Scientist: The surface to be covered is a stretch of helix and loop where acidic side chains surround exposed hydrophobic ones. It belongs to the FAD assembly factor SdhE from Alphaproteobacteria.

The target sequence is: MQNIETKRKQLLYRSTHRGCKETDILIGEFAEKYIPSFSLQELLDYERVLEIDDVILYDLICEKISPEDSLVDSKIIKLIINFNRIRINAA

The starting minibinder, 93 residues long, is: PPPTDREMAELALELAEFVIRAMGEEAARELAELYEKVRRALEERGEVDIFDVQKLGQLAFRYIRGEGLSEEDRARAMARYRRVMRAFKEAFQ

Computed backbone of the complex, before any changes:
Amino acid sequence: MQNIETKRKQLLYRSTHRGCKETDILIGEFAEKYIPSFSLQELLDYERVLEIDDVILYDLICEKISPEDSLVDSKIIKLIINFNRIRINAA
Amino acid sequence: PPPTDREMAELALELAEFVIRAMGEEAARELAELYEKVRRALEERGEVDIFDVQKLGQLAFRYIRGEGLSEEDRARAMARYRRVMRAFKEAFQ
């Protein structure tokens, strides 16, 4: 049985090694901040988000696609969008 | 009751097949390759990898948003995508 800390490490690695530079940056910064505090259910929800196609995920984060039009419509996607809004606005 | 993995796979395969037929296999090569992977797993082995099914629906959606479909075919493809989307949201809400 996999413990939650092993799951956190796996998902953090996957967040920074998707193979697309733009999403690696956007997702990696989110993952470093939020994964340490995620519950197991939040980690599982986040795993589903990481399985989203790179093009679709980038468009979701950049708000070119509404979360309501995505197959994966979870609070995690909305957190990622908000994280990137705050970061962009602060810059 | 929530849809099964098999039911979601069947809806995603129907969507992908429609898009592939409407655009042509060469224009939708990436979709056609994933379609065949999922189809073989389901039809030949009775297996469903739900993440592959998710990717299949998402990739089809990428083609729907792109170039290569008439407005009529895009509307029909989008209707099929909404059925897939509803199934996923019911299963994973």

How do they meet?

Colleague: Every structure and binding effect here is predicted by computation, with no experimental measurement behind it. On binder helix 3, F61 lies against target I56 and I65, while R62 and R65 form salt bridges with target D53 and D59. On helix 4, Y81, V84, M85 and F88 gather around target L71. Each trial is compared with the working design, the best so far.

Scientist: What does F51L+M85Y+F92H do to the binder?

Colleague: It ranks worse. Both phenylalanines originally touch target R48, and M85 rests on target D69, S70 and L71. The variant cannot be placed reliably, so its contacts offer no explanation.

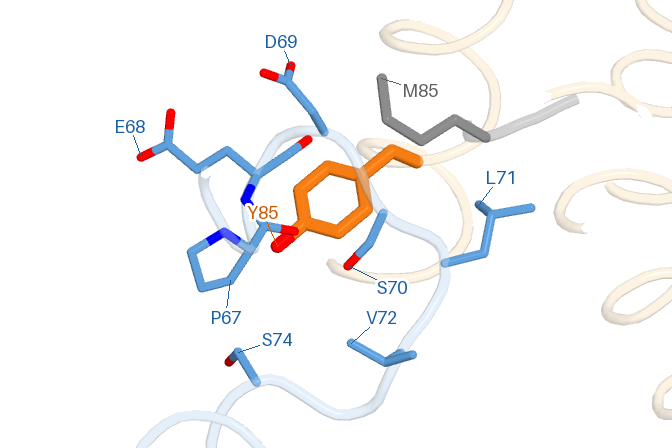
Binder M85Y near target D69, S70 and L71, with the old side chain gray, the new one orange and target residues blue. Dashes in these pictures mark polar contacts in a single prediction; the discussion ignores those that don't recur across predictions.

Scientist: And F61Y+R62K+F92W?

Colleague: This is predicted to impair binding. The substitutions preserve aromatic character beside target I56 and R48 and positive charge beside target D53, yet no dependable pose emerges. The cause is unclear.

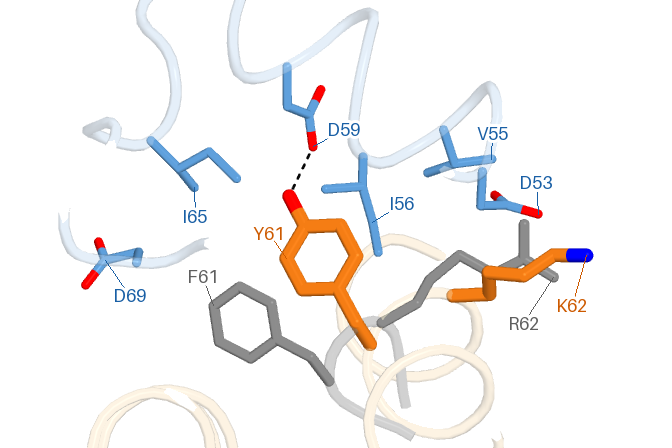
Binder F61Y and R62K beside target D53, I56, D59 and I65.

Scientist: What about F61M+R62V+F92Y at the same positions?

Colleague: That also ranks worse, with an uncertain pose. Valine cannot reproduce the arginine's salt bridge to target D53, which may contribute, though both phenylalanines change too.

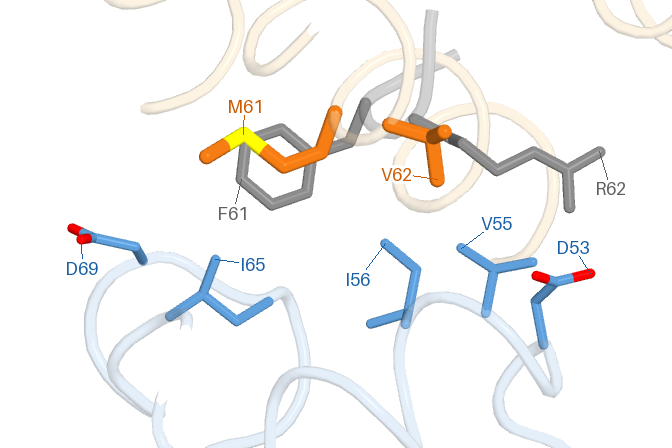
Binder R62V and F61M near target D53, V55, I56 and I65.

Scientist: How does M85R+K89R fare?

Colleague: It ranks better and becomes the working design. R85 keeps contact with target L71 and adds a salt bridge to target D69. Position 89 switches its salt bridge from target D73 to E68, while binder K55 loses its own with target E51. Long, positive side chains plausibly suit this acidic stretch.

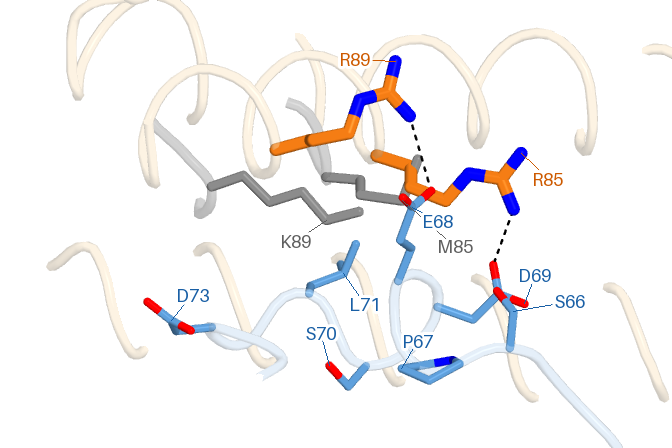
Binder M85R and K89R alongside target E68, D69, L71 and D73.

Scientist: What happens with Q54D+K55N+G57L?

Colleague: It ranks far worse, without a credible pose. Binder Q54 rests on target L71, which G57 only grazes. Leucine might crowd that spot, and the other substitutions make the binder more negative near target E51.

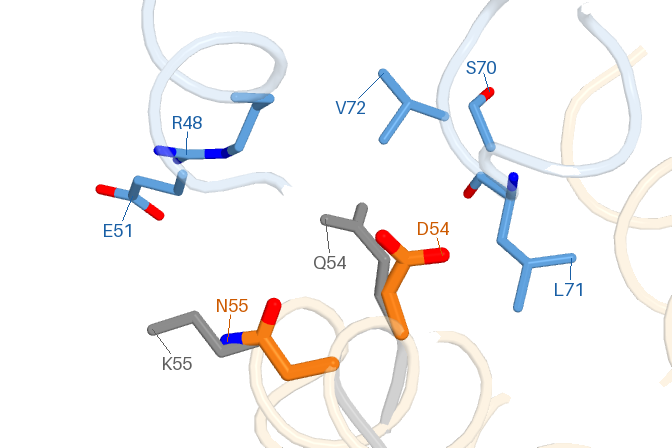
Binder Q54D and K55N, overlaid on the earlier pose, near target E51 and L71.

Scientist: And R85M+R89A?

Colleague: Binding is predicted to be greatly impaired, and placement becomes uncertain. Neither replacement can form the arginines' salt bridges to target D69 and E68, suggesting that this region favors some positive charge.

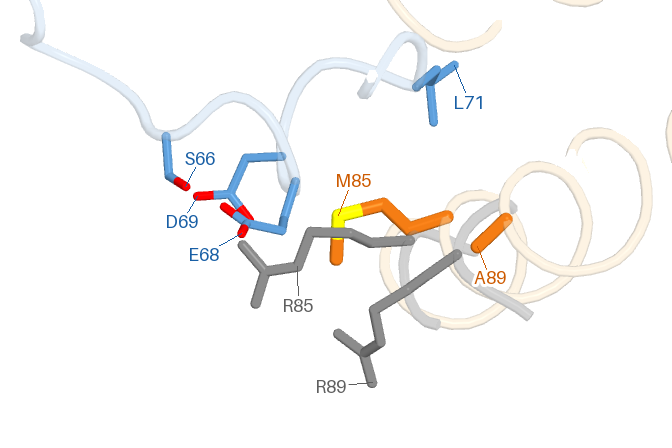
Binder R85M and R89A beside target E68, D69 and L71.

Scientist: What comes of F51E+R62Y+F92N?

Colleague: This trial ranks worse. Binder position 51 trades contact with target R48 for a negative charge near target E51. Y62 hydrogen-bonds to target D59 and N92 to target R48, but the salt bridges to target D53 and D59 disappear. Repulsion and lost charge pairs may outweigh the new bonds.

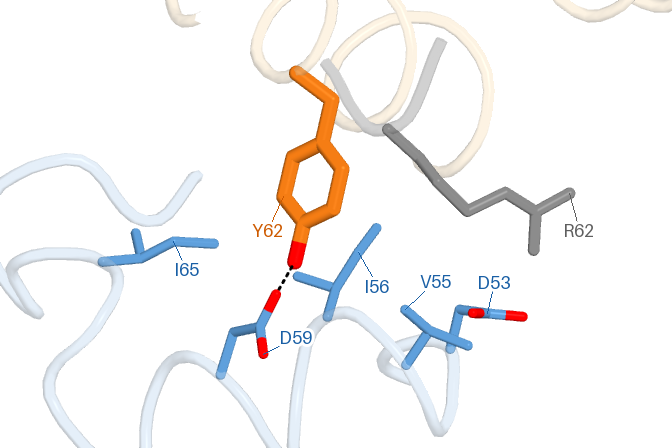
Binder R62Y among target D53, I56, D59 and I65.

Scientist: How about F61H+Y81K?

Colleague: It ranks far worse and has no trustworthy pose. The original rings cover target I56, I65 and L71, and Y81 hydrogen-bonds to the backbone of target D69. More polar replacements probably suit that hydrophobic patch poorly.

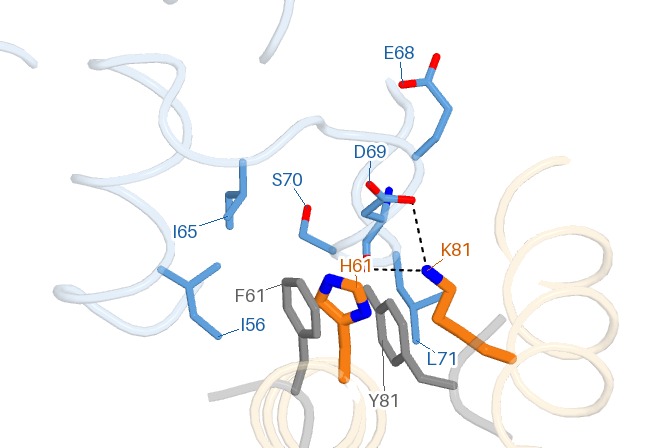
Binder Y81K and F61H near target I56, I65, D69 and L71.

Scientist: And K55S+Y81N+R85Y?

Colleague: That is predicted to impair binding severely, leaving the pose unresolved. Binder K55 hardly reaches the target, so the likelier costs are Y81's contacts with target D69 and L71 and the change at neighboring R85.

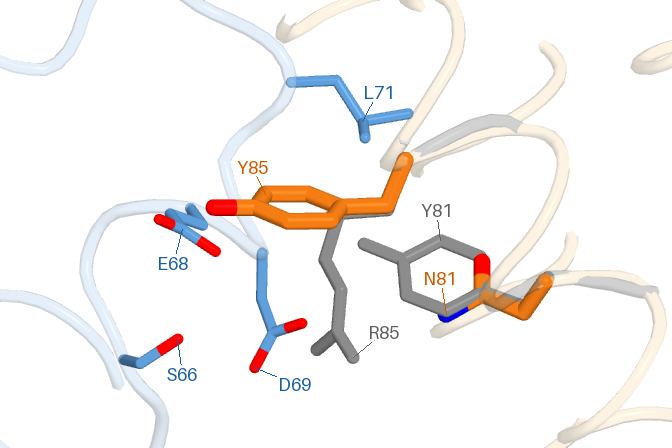
Binder R85Y and Y81N, superimposed on the earlier pose, beside target D69 and L71.

Scientist: What does Q54F+F61Y+R85A do?

Colleague: It is predicted to improve binding, and all three carry forward. The pose shifts, with F54 reaching target E51 and V72 as well as L71. Y61 still covers target I56 and I65, and its hydroxyl allows a hydrogen bond to target D59. A85 gives up a salt bridge but stays against target D69 and L71. Broader packing may compensate, though no single substitution earns the credit: F61Y also appears in an earlier losing combination.

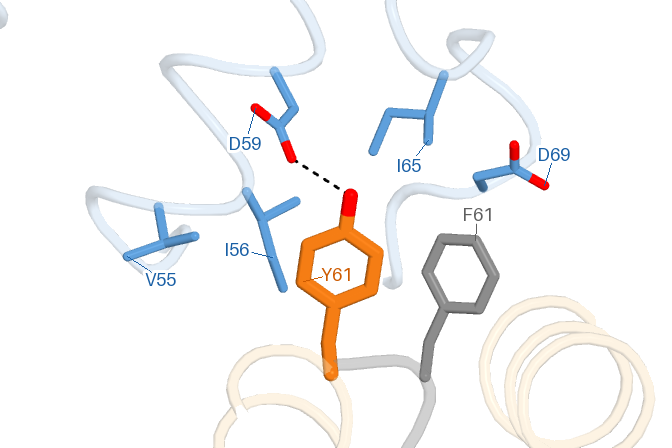
Binder F61Y with target V55, I56, D59 and I65.

Scientist: Where does F54R+Y81M+A85S land?

Colleague: It ranks far worse, with no reliable placement. All three original residues touch target L71, so removing two rings and adding polarity probably disrupts the hydrophobic cover around that leucine.

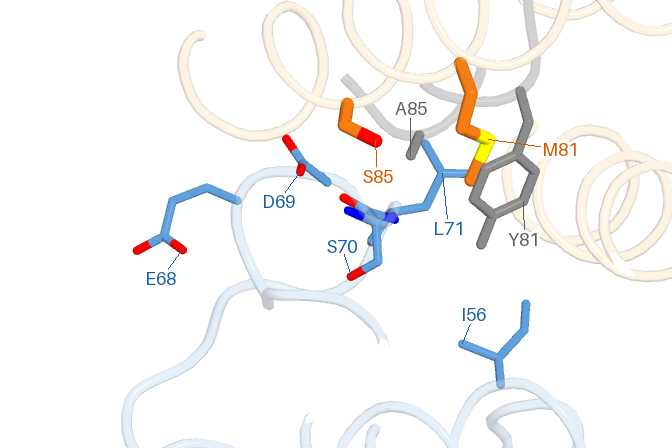
Binder A85S and Y81M near target I56, D69 and L71.

Scientist: And V19I+M78F+F92E?

Colleague: This ranks better, and all three join the working design. Where F92 only brushes target R48, E92 forms a salt bridge with it and hydrogen-bonds to the backbone of target D73. F78 settles against target I65, which methionine scarcely reaches. Either gain could matter. Binder position 19 has no consistent target contact before or after.

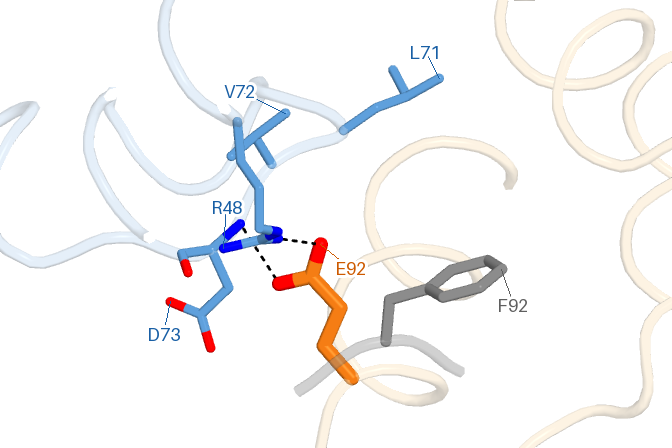
Binder F92E beside target R48, V72 and D73.

Scientist: What is the effect of Q58R+R65Y+F88Y?

Colleague: Predicted binding is sharply impaired, and the pose is doubtful. Binder Q58 hydrogen-bonds to the backbone of target E51 and D53, a fit arginine may be too long to copy. The tyrosines also remove the salt bridge to target D59 and add a hydroxyl to the ring facing target L71.

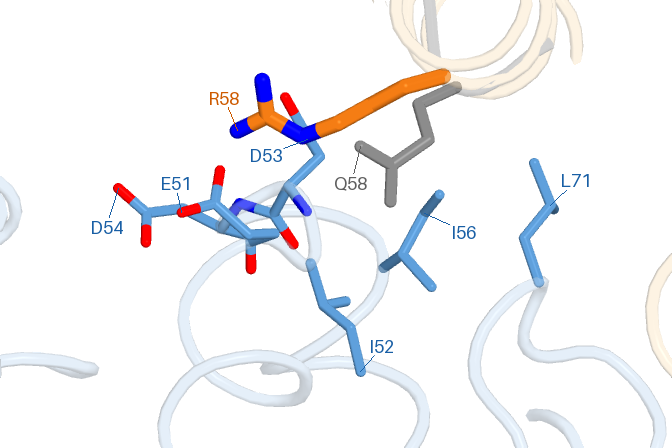
Binder Q58R, overlaid on the earlier pose, near target E51, I52 and D53.

Scientist: How does Y61V+R82N+R89Y compare?

Colleague: It ranks far worse, without a convincing pose. Valine lacks the ring and hydroxyl that meet target I56 and D59. In the working design, R82 and R89 pair with target D69 and D73, so losing their charges probably adds to the cost.

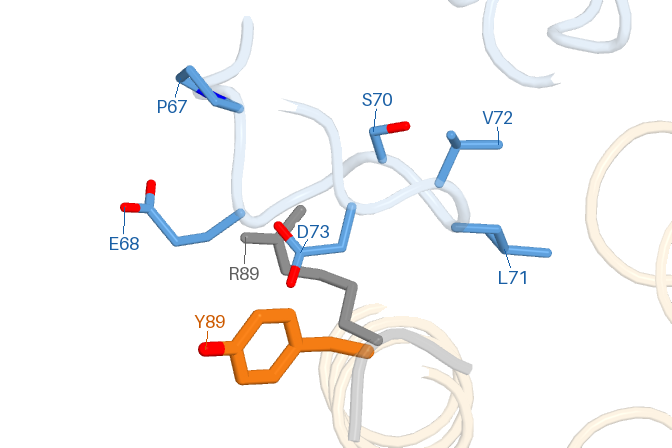
Binder R89Y, superimposed on the earlier pose, beside target P67, V72 and D73.

Scientist: And Y61L+A85V+E92F?

Colleague: This too ranks far worse. L61 keeps target I56 but loses target V55, D59 and I65. V85 retains only target L71, and F92 skims target R48 without a salt bridge. The interface seems to suffer at both ends.

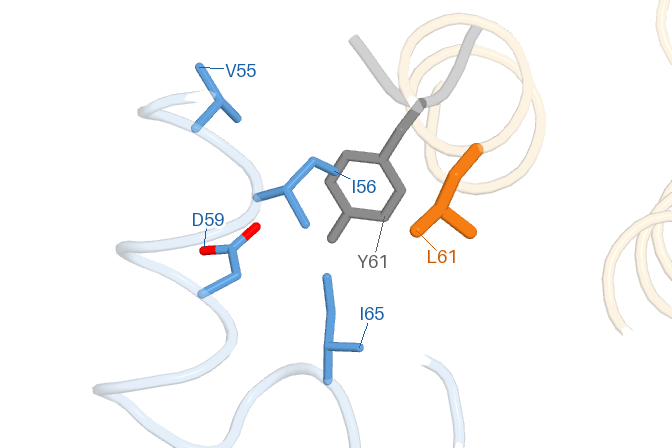
Binder Y61L among target V55, I56, D59 and I65.

Scientist: What about Q58R+F78R+E90R?

Colleague: It is predicted to impair binding greatly, with no settled pose. Binder E90 has no lasting target contact, but Q58 bonds to the target backbone and F78 covers target I65. Extra positive charge apparently cannot replace those fits, even on an acidic surface.

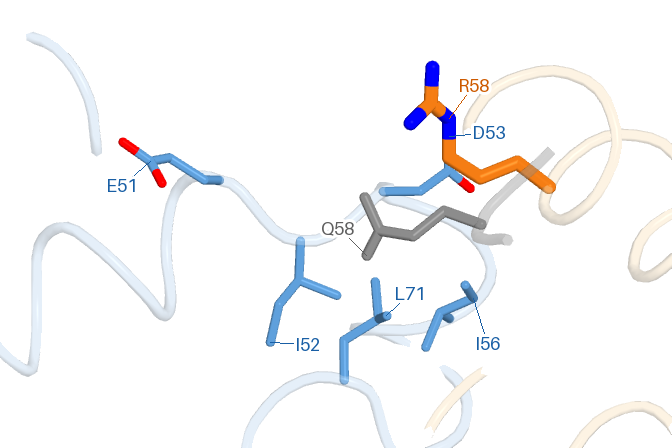
Binder Q58R beside target E51, I52, D53 and I56.

Scientist: How does Q58F+Y81N+A85V turn out?

Colleague: It ranks far worse and cannot be positioned with confidence. Phenylalanine cannot make the glutamine's side-chain hydrogen bonds, and asparagine is probably too short to span target I56, D69 and L71 as binder Y81 does.

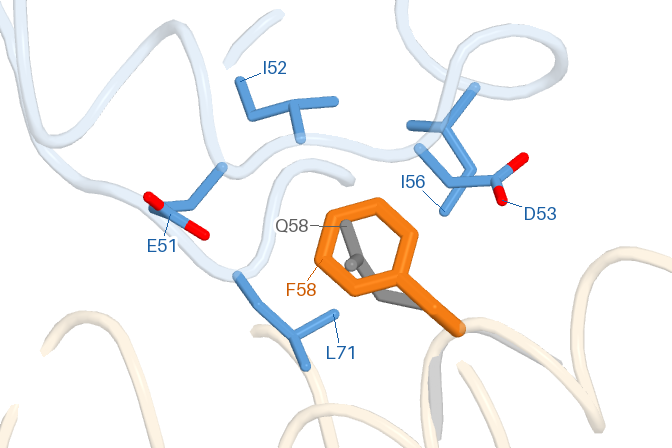
Binder Q58F, overlaid on the earlier pose, near target E51, D53 and I56.

Scientist: And F54Q+E92F?

Colleague: Restoring these starting residues ranks far worse. Q54 only grazes target L71 and V72. F92 does lie against both, but forfeits the salt bridge to target R48, and binder Q58 loses its bond to target E51. This supports F54 and E92 as a pair without separating them.

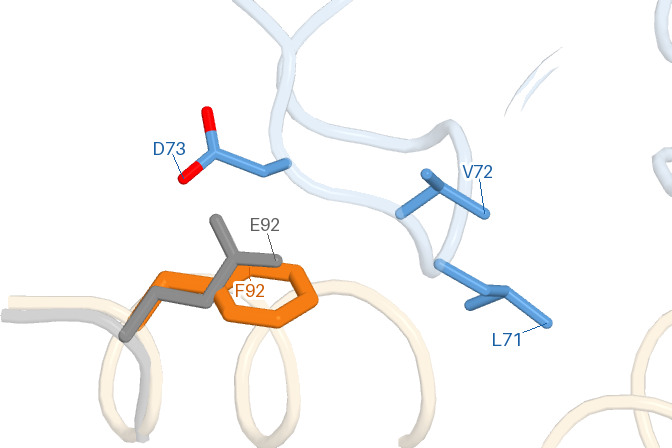
Binder E92F near target L71, V72 and D73, with the old binder overlaid on the new pose.

Scientist: What follows from Q58R+R89M?

Colleague: Binding is predicted to be heavily impaired, with the pose undetermined. Besides the change at binder Q58, methionine cannot supply R89's salt bridge to target D73 or its hydrogen bonds to the backbone of target P67 and V72. Either substitution could be responsible.

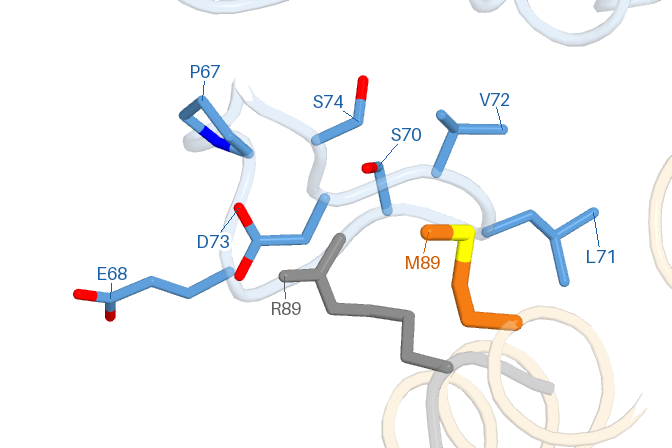
Binder R89M alongside target P67, E68, V72 and D73.

Scientist: Which design is best overall?

Colleague: The one carrying V19I+Q54F+F61Y+M78F+M85A+K89R+F92E. It ranks far better than the start, and its interface is predicted with confidence.

Its sequence is: PPPTDREMAELALELAEFIIRAMGEEAARELAELYEKVRRALEERGEVDIFDVFKLGQLAYRYIRGEGLSEEDRARAFARYRRVARAFREAEQ

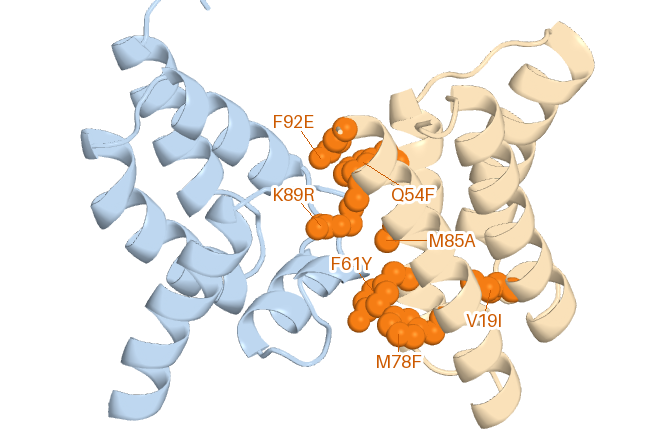
The whole final complex, with the target pale blue, the binder pale orange and side chains that differ from the start as orange spheres.

Scientist: So what does this target want from a binder?

Colleague: The predictions favor aromatic side chains over its hydrophobic center: binder F54, Y81 and F88 around target L71, with small A85 alongside, and binder Y61 and F78 against target I65. The tyrosines also offer hydrogen bonds, to target D59 and the backbone of D69, while binder Q58 holds the backbone of target E51 and D53.

Around the rim, they favor matched charges: binder R62, R65, R82 and R89 facing target D53, D59, D69 and D73 respectively, and binder E92 facing target R48. Because the substitutions come in groups, each individual preference is an inference. Taken together, the predictions argue against replacing binder Q58 or Y81, removing the rings at 54 and 61, stripping the charge from 62 or 89, or placing an acidic side chain near target E51.